# Designing a nanobody against a Moraxella DUF6984 protein

The surface this nanobody covers, on a DUF6984 domain-containing protein from Moraxella, is a stretch of strands and adjoining loops. A methionine, a tryptophan and a phenylalanine offer nonpolar packing among charged side chains.

Target: MLNNSINKRPLSPTELNLVLNLLAFCKYPYHLELPIEQTLVFDLTDDGGMGSFEFVREHIHDRQYAKPLIQAETYDTDGRKIMLEISIDEQGYLYQMDSWVADFNPLVSPLGTVTVLENIQVKD

Starting nanobody: QVQLVESGGGLVQAGGSLRLSCAASGSILSIPQMGWYRQAPGKQRELVAAIFSSDSIDYGDFVKGRFTISRGNAKNTVYLQMNSLSVEDTAVYYCAALVRLPDGPRPIYWGQGTQVTVSS

A model of the two together, with the target as the first chain:
Amino acid sequence: MLNNSINKRPLSPTELNLVLNLLAFCKYPYHLELPIEQTLVFDLTDDGGMGSFEFVREHIHDRQYAKPLIQAETYDTDGRKIMLEISIDEQGYLYQMDSWVADFNPLVSPLGTVTVLENIQVKD
Amino acid sequence: QVQLVESGGGLVQAGGSLRLSCAASGSILSIPQMGWYRQAPGKQRELVAAIFSSDSIDYGDFVKGRFTISRGNAKNTVYLQMNSLSVEDTAVYYCAALVRLPDGPRPIYWGQGTQVTVSS
């Protein structure tokens, strides 16, 4: 039986590549329940569709943000700068990809279409 | 809940300067991403300047070096220094903040706006 209570999906190819490229810089340990290629996410759309998503954990509710692992900048195809952050929850599992554009308007291309990463800040 | 309190607007002659300030209050987990936005009559709201939690800065194209955003000693406070003002800068200026709440949401909060009027 499909569990459709949340609109869960796999990472898109561009999202997966982006996540892998960012996590390659991380020095602080993090946990995954599944290999990243099999990990489900759901979109965080309450900020207006700027590309944010949350990494699903099975059977865990009421997760809490604990700390960022990495921050960086990338771009949308229209040239707008995108601020990125990958975080972990209180139990050390990957939590959210935050994606934010200063004008708060939706992305015009899927997150990760532009592969350039700048101003990478590794958190400890 | 988070509230944004703006100040510093008013009437100024062309070529003059104004300094806007905005403070976010409430329970927030991290340094907020904050910005200034403006809306003139009959126009859509547009980005003036934003400062990210990393302190990276993004300006609207029309700013052209005339305005400067900065973060205060209290990291939940931002300023907009506006120099070389022209009539085209007349608008309501809004502060906004993207914050992280203790239970995980990342809402955007908006101030009530402060009027800036530039006379020729």

All structures and outcomes here are computed rather than measured, so real binding may differ. Residues are numbered sequentially along each chain. Each variant edits the current lead, initially the starting nanobody, and is compared with it.

## 1. Ser56→Gly, Pro102→Leu, Arg106→Gln

What follows from one edit in CDR2 and two in CDR3?

Prediction: A much weaker binder is expected. Gly56 loses serine's hydrogen bonds to target Glu73 and Lys81, and Gln106 trades salt bridges with target Asp47 and Asp98 for a hydrogen bond to Asp98. Leu102 gains contact with target Gln64, but the three effects cannot be separated.

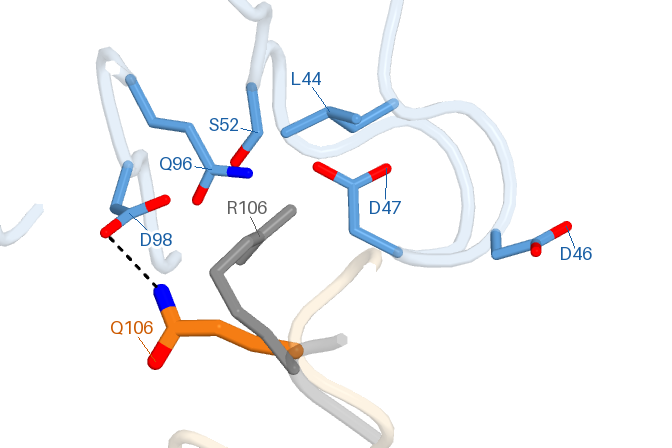
Arg106→Gln, with the old side chain gray, the new one orange, and target residues including Asp47 and Asp98 blue. In every panel, a dashed line is a polar contact in that particular model; a bond that most other predictions lack is treated as absent in the text.

## 2. Asp58→Met

How does methionine compare with aspartate in CDR2?

Prediction: Predicted affinity increases greatly, and this becomes the current lead. Aspartate only grazes target Lys81 and Ala102, whereas methionine rests against target Arg80 and Lys81. Their long hydrocarbon stems probably suit a flexible, nonpolar partner.

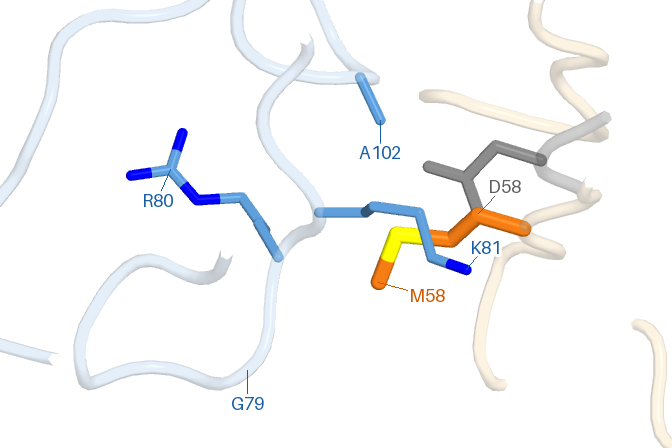
Asp58→Met beside target Arg80 and Lys81.

## 3. Phe52→Gln

What if a CDR2 ring becomes an amide?

Prediction: The variant falls far behind in the prediction. Phenylalanine lies across target Glu73, Lys81 and Met83; glutamine meets Met83 and Trp100, and the pose shifts. The ring may help seat this version of the loop.

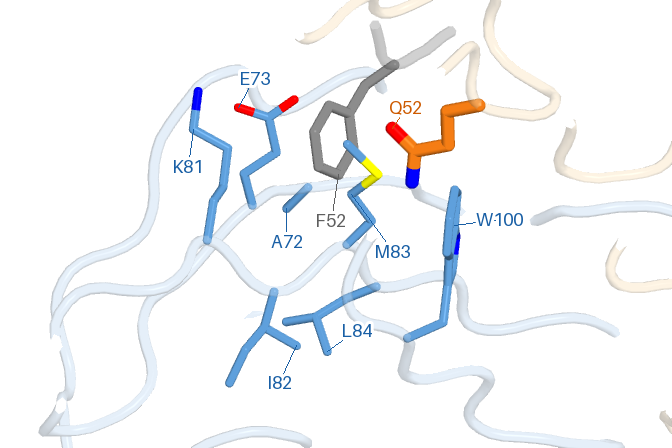
Phe52→Gln among target Glu73, Lys81, Met83 and Trp100.

## 4. Arg106→Met

Does removing this CDR3 charge matter?

Prediction: Predicted affinity is about the same, and the current lead stays. The salt bridge to target Asp98 disappears, but methionine packs against that residue and target Met83, which may compensate.

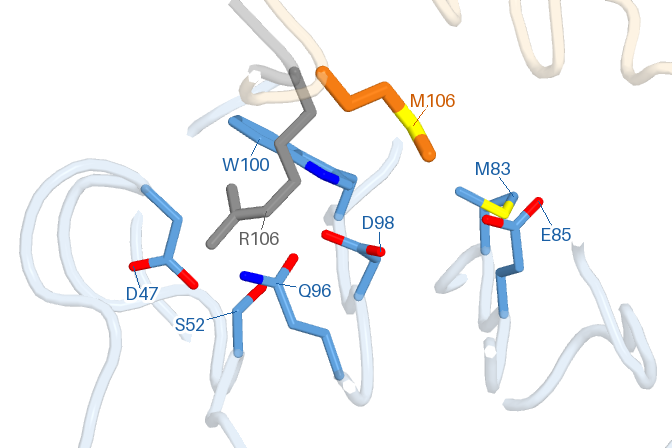
Arg106→Met near target Met83 and Asp98.

## 5. Phe52→Gln, Asp55→Gly, Arg106→Met

What happens when the previous two edits join a CDR2 glycine?

Prediction: The combination is predicted to strengthen binding, and all three edits carry forward. Gln52 hydrogen-bonds to target Trp100, which binder Met106, Pro32 and Gln33 now also touch. Position 55 has no stable contact before or after. Glycine's flexibility may let the loop accommodate Gln52, though the contacts cannot establish this.

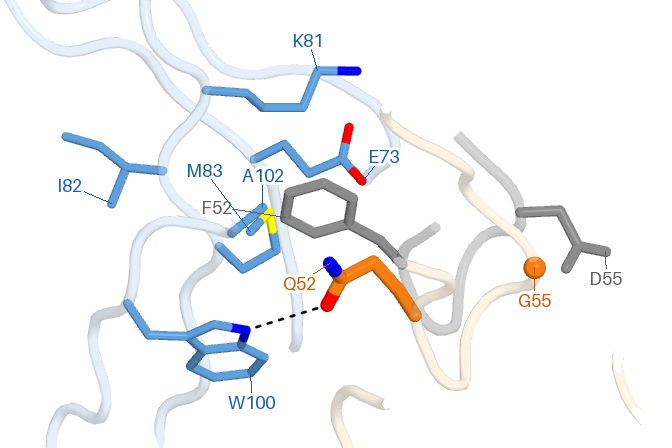
Phe52→Gln and Asp55→Gly with target Met83 and Trp100.

## 6. Ser54→Gly, Arg100→Tyr

How does the nanobody respond to glycine in CDR2 and tyrosine in CDR3?

Prediction: It is far less likely to bind, by the model, and has no reliable pose. In the current lead, Ser54 only skims the target, while Arg100 leans on target Tyr65 and forms salt bridges with Glu85 and Asp98. Losing those bridges is the likelier cause.

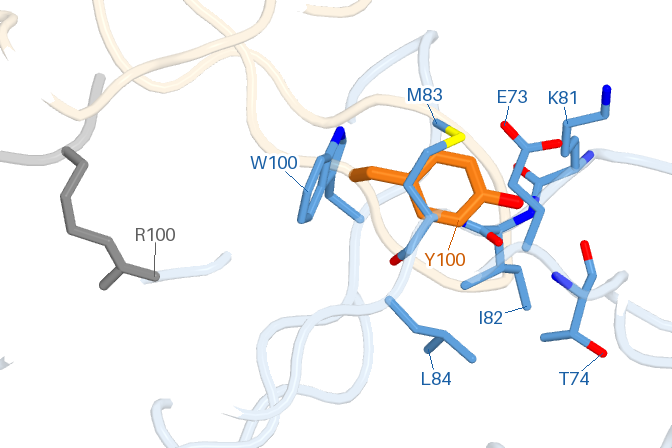
The Arg100→Tyr variant laid onto the current lead's pose, with target Glu73, Lys81, Met83 and Trp100.

## 7. Arg100→Ser, Gly104→Phe, Ile108→Leu

What do these three CDR3 edits do together?

Prediction: Predicted affinity decreases sharply, and the nanobody cannot be placed confidently. Serine cannot replace arginine's salt bridges. Disturbing Ile108, which touches target Phe104, or adding bulk near target Tyr65 could also contribute.

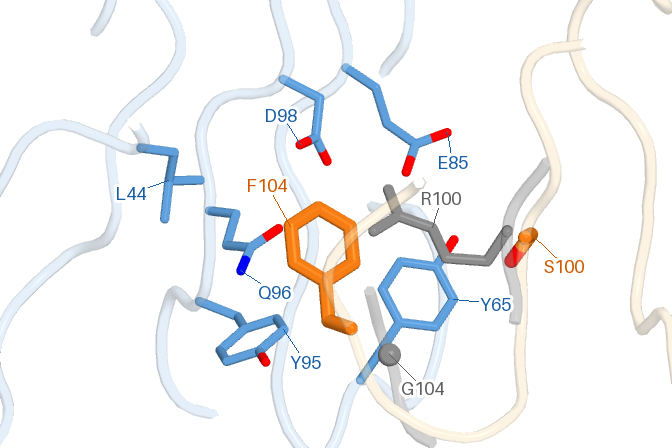
Arg100→Ser and Gly104→Phe laid onto the current lead's pose, with target Tyr65, Glu85 and Asp98.

## 8. Pro32→Lys

What does a positive charge in CDR1 do?

Prediction: It is predicted to weaken binding greatly. Lysine gives up proline's packing against target Trp100 to reach Met83 and form a salt bridge with Glu85. Binder Gln33 also loses its hydrogen bond to target Trp100, and binder Gln52 leaves target Met83. These losses may outweigh the new charge pair.

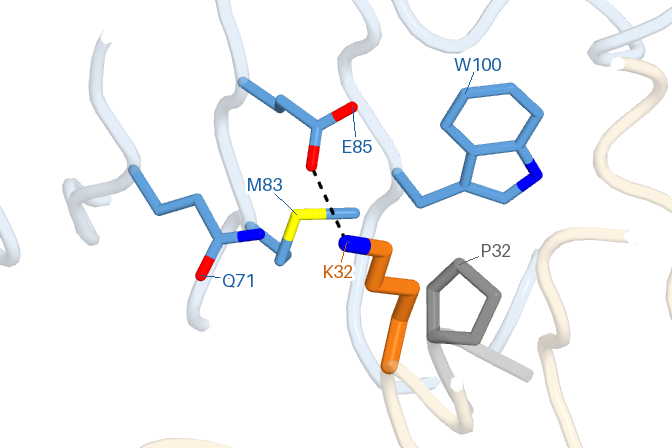
Pro32→Lys near target Met83, Glu85 and Trp100.

## 9. Leu98→Tyr, Gly104→Leu

How do two larger CDR3 side chains fare?

Prediction: The variant is expected to be a weaker binder. Tyr98 retains leucine's contacts with target Trp100 and Phe104 and adds a hydrogen bond to target Asp98, while binder Leu104 finds no lasting partner. The contacts do not explain the decline.

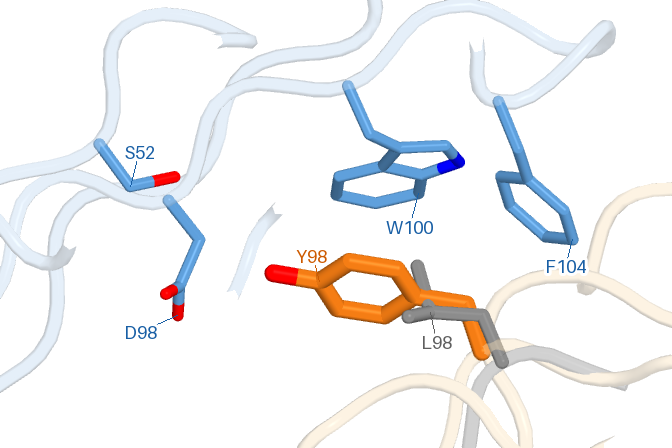
Leu98→Tyr beside target Asp98, Trp100 and Phe104.

## 10. Leu98→Phe, Arg100→Lys, Pro102→Gly

What if CDR3 changes shape but keeps its charge?

Prediction: Binding is much less likely, by the model, and no dependable pose emerges. Lysine may not span target Glu85 and Asp98 as arginine's forked tip does, although the added ring or looser backbone could matter too.

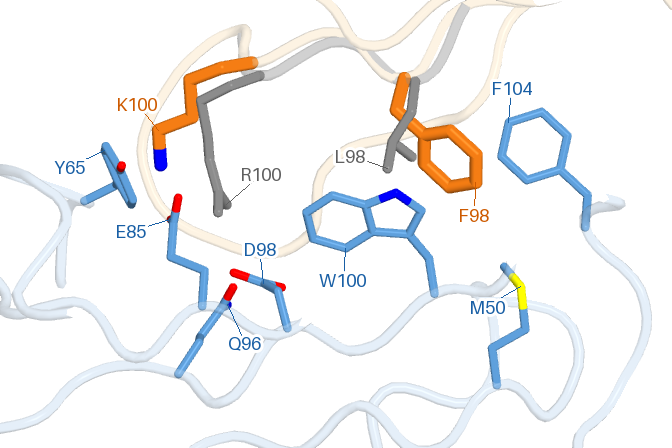
Leu98→Phe and Arg100→Lys laid onto the current lead's pose, with target Glu85, Asp98, Trp100 and Phe104.

## 11. Pro32→Leu, Met106→Arg

What comes of leucine in CDR1 with arginine back in CDR3?

Prediction: The variant is roughly level in the prediction and is not kept. Leu32 touches target Trp100, as proline does. Arg106 leaves that ring and forms salt bridges with target Asp46, Asp47 and Asp98, perhaps offset by the cost of stripping water from charges.

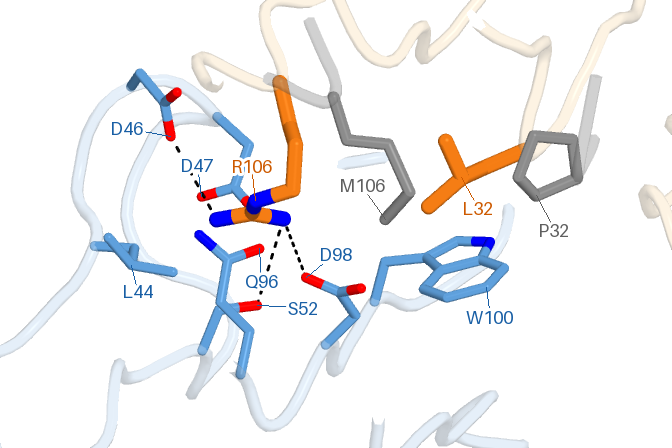
Met106→Arg and Pro32→Leu with target Asp46, Asp47, Asp98 and Trp100.

## 12. Leu98→Val

What does shortening this CDR3 side chain do?

Prediction: Predicted affinity decreases. Valine still reaches target Trp100 and Phe104 but probably fills the space less well. Binder Gln52 also loses its hydrogen bond to that tryptophan.

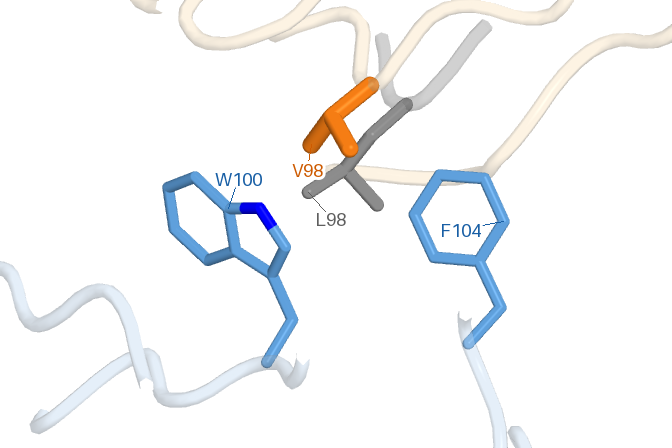
Leu98→Val against target Trp100 and Phe104.

## 13. Gln33→Leu, Asp103→Ser

What if CDR1 loses an amide and CDR3 a charge?

Prediction: Expected binding hardly changes, so the current lead stays. Leu33 forfeits hydrogen bonds to target Trp100 and the Ala102 backbone but packs against both residues and Phe104, apparently an even trade. Binder position 103 remains peripheral.

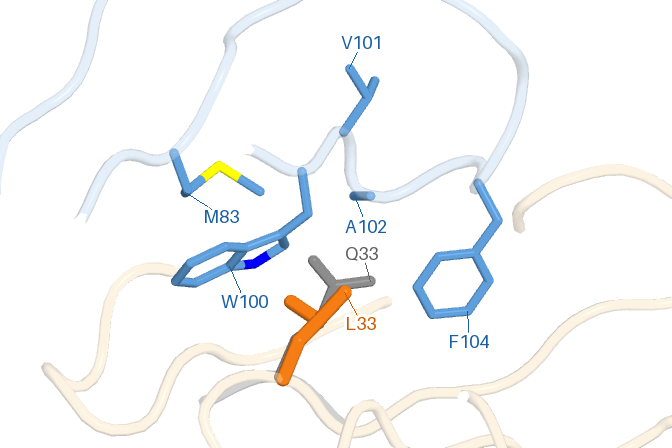
Gln33→Leu beside target Trp100, Ala102 and Phe104.

## 14. Arg100→Asn, Asp103→Leu

What happens when two opposite CDR3 charges go?

Prediction: The variant comes out far behind in the prediction, without a trustworthy pose. Binder Asp103 merely brushes target Gln64 and Tyr65, so suspicion again falls on losing arginine's salt bridges.

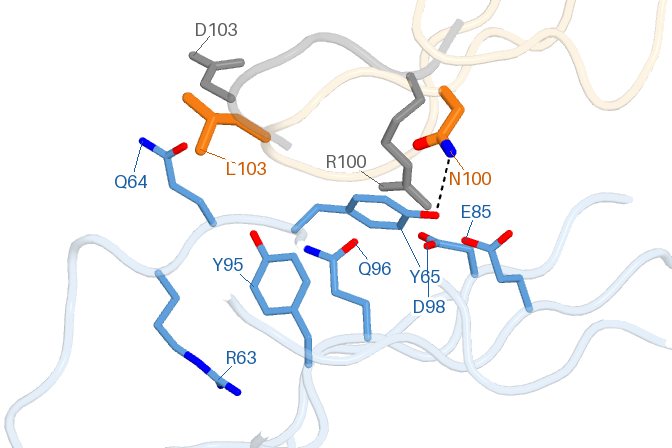
Arg100→Asn and Asp103→Leu laid onto the current lead's pose, with target Tyr65, Glu85 and Asp98.

## 15. Gln33→Trp, Gln52→Tyr, Ser54→His

How do three rings across CDR1 and CDR2 fare?

Prediction: They are predicted to weaken binding substantially. Trp33 and Tyr52 both meet target Met83 and Trp100, and His54 reaches target Gln121, but both glutamines' hydrogen bonds vanish. Binder Leu47 loses contact with target Ala102 and Asp103, suggesting that the combined bulk disturbs the fit.

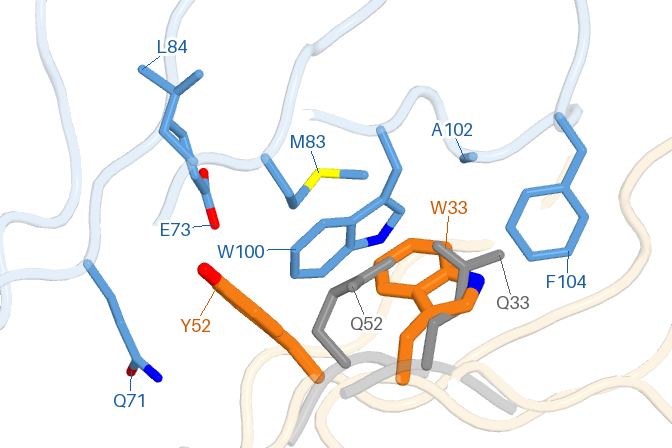
Gln33→Trp and Gln52→Tyr around target Met83, Trp100 and Ala102.

## 16. Pro32→Lys, Gln52→Tyr

What happens when the CDR1 lysine accompanies the CDR2 tyrosine?

Prediction: A stronger binder is expected, and both edits are kept. Both positions leave target Trp100: Lys32 pairs with target Glu85, and Tyr52 lies across target Glu73, Lys81 and Met83. Binder Ser53 and Ser54 gain hydrogen bonds. Since lysine alone fares poorly, its value appears to depend on position 52.

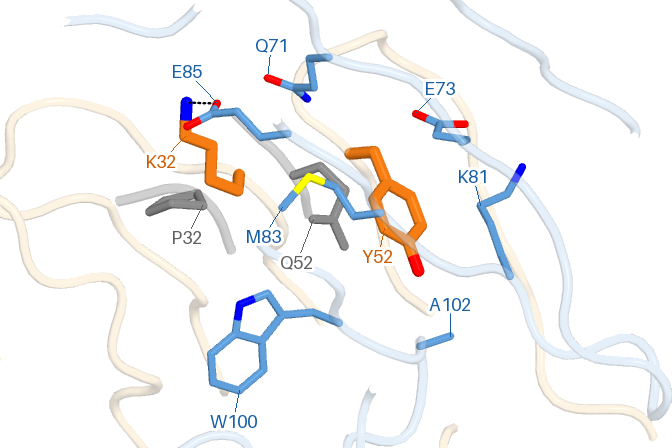
Gln52→Tyr and Pro32→Lys with target Glu73, Lys81, Met83 and Glu85.

## What this target wants from a binder

Variant 16 is the best overall, with predicted binding far stronger than the start's. It carries Pro32→Lys, Phe52→Tyr, Asp55→Gly, Asp58→Met and Arg106→Met.

Final nanobody: QVQLVESGGGLVQAGGSLRLSCAASGSILSIKQMGWYRQAPGKQRELVAAIYSSGSIMYGDFVKGRFTISRGNAKNTVYLQMNSLSVEDTAVYYCAALVRLPDGPMPIYWGQGTQVTVSS

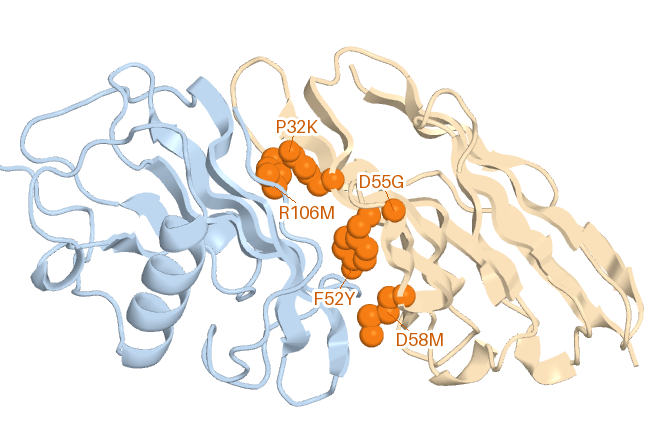
The final complex, with the target pale blue, the binder pale orange, and side chains that differ from the start as orange spheres.

The predictions favor arginine at binder position 100, bridging target Glu85 and Asp98. Every variant replacing it loses a reliable pose, though none changes it alone. They also favor methionine over aspartate at binder position 58, against target Arg80 and Lys81.

Target Trp100 and Phe104 take nonpolar cover from binder Leu98 and Ile108, with framework Tyr37 and Trp110 also on Phe104. Small polar CDR2 side chains, Ser53, Ser54 and Ser56, supply hydrogen bonds around target Gln71 and Glu73. Binder position 106 accepts arginine or methionine, and 33 appears to accept glutamine or leucine.

Binder positions 32 and 52 are best chosen together, with lysine and tyrosine the preferred pair alongside Gly55. The predictions discourage Lys32 with Gln52, shortening Leu98 to valine, and placing rings at 33, 52 and 54 at once.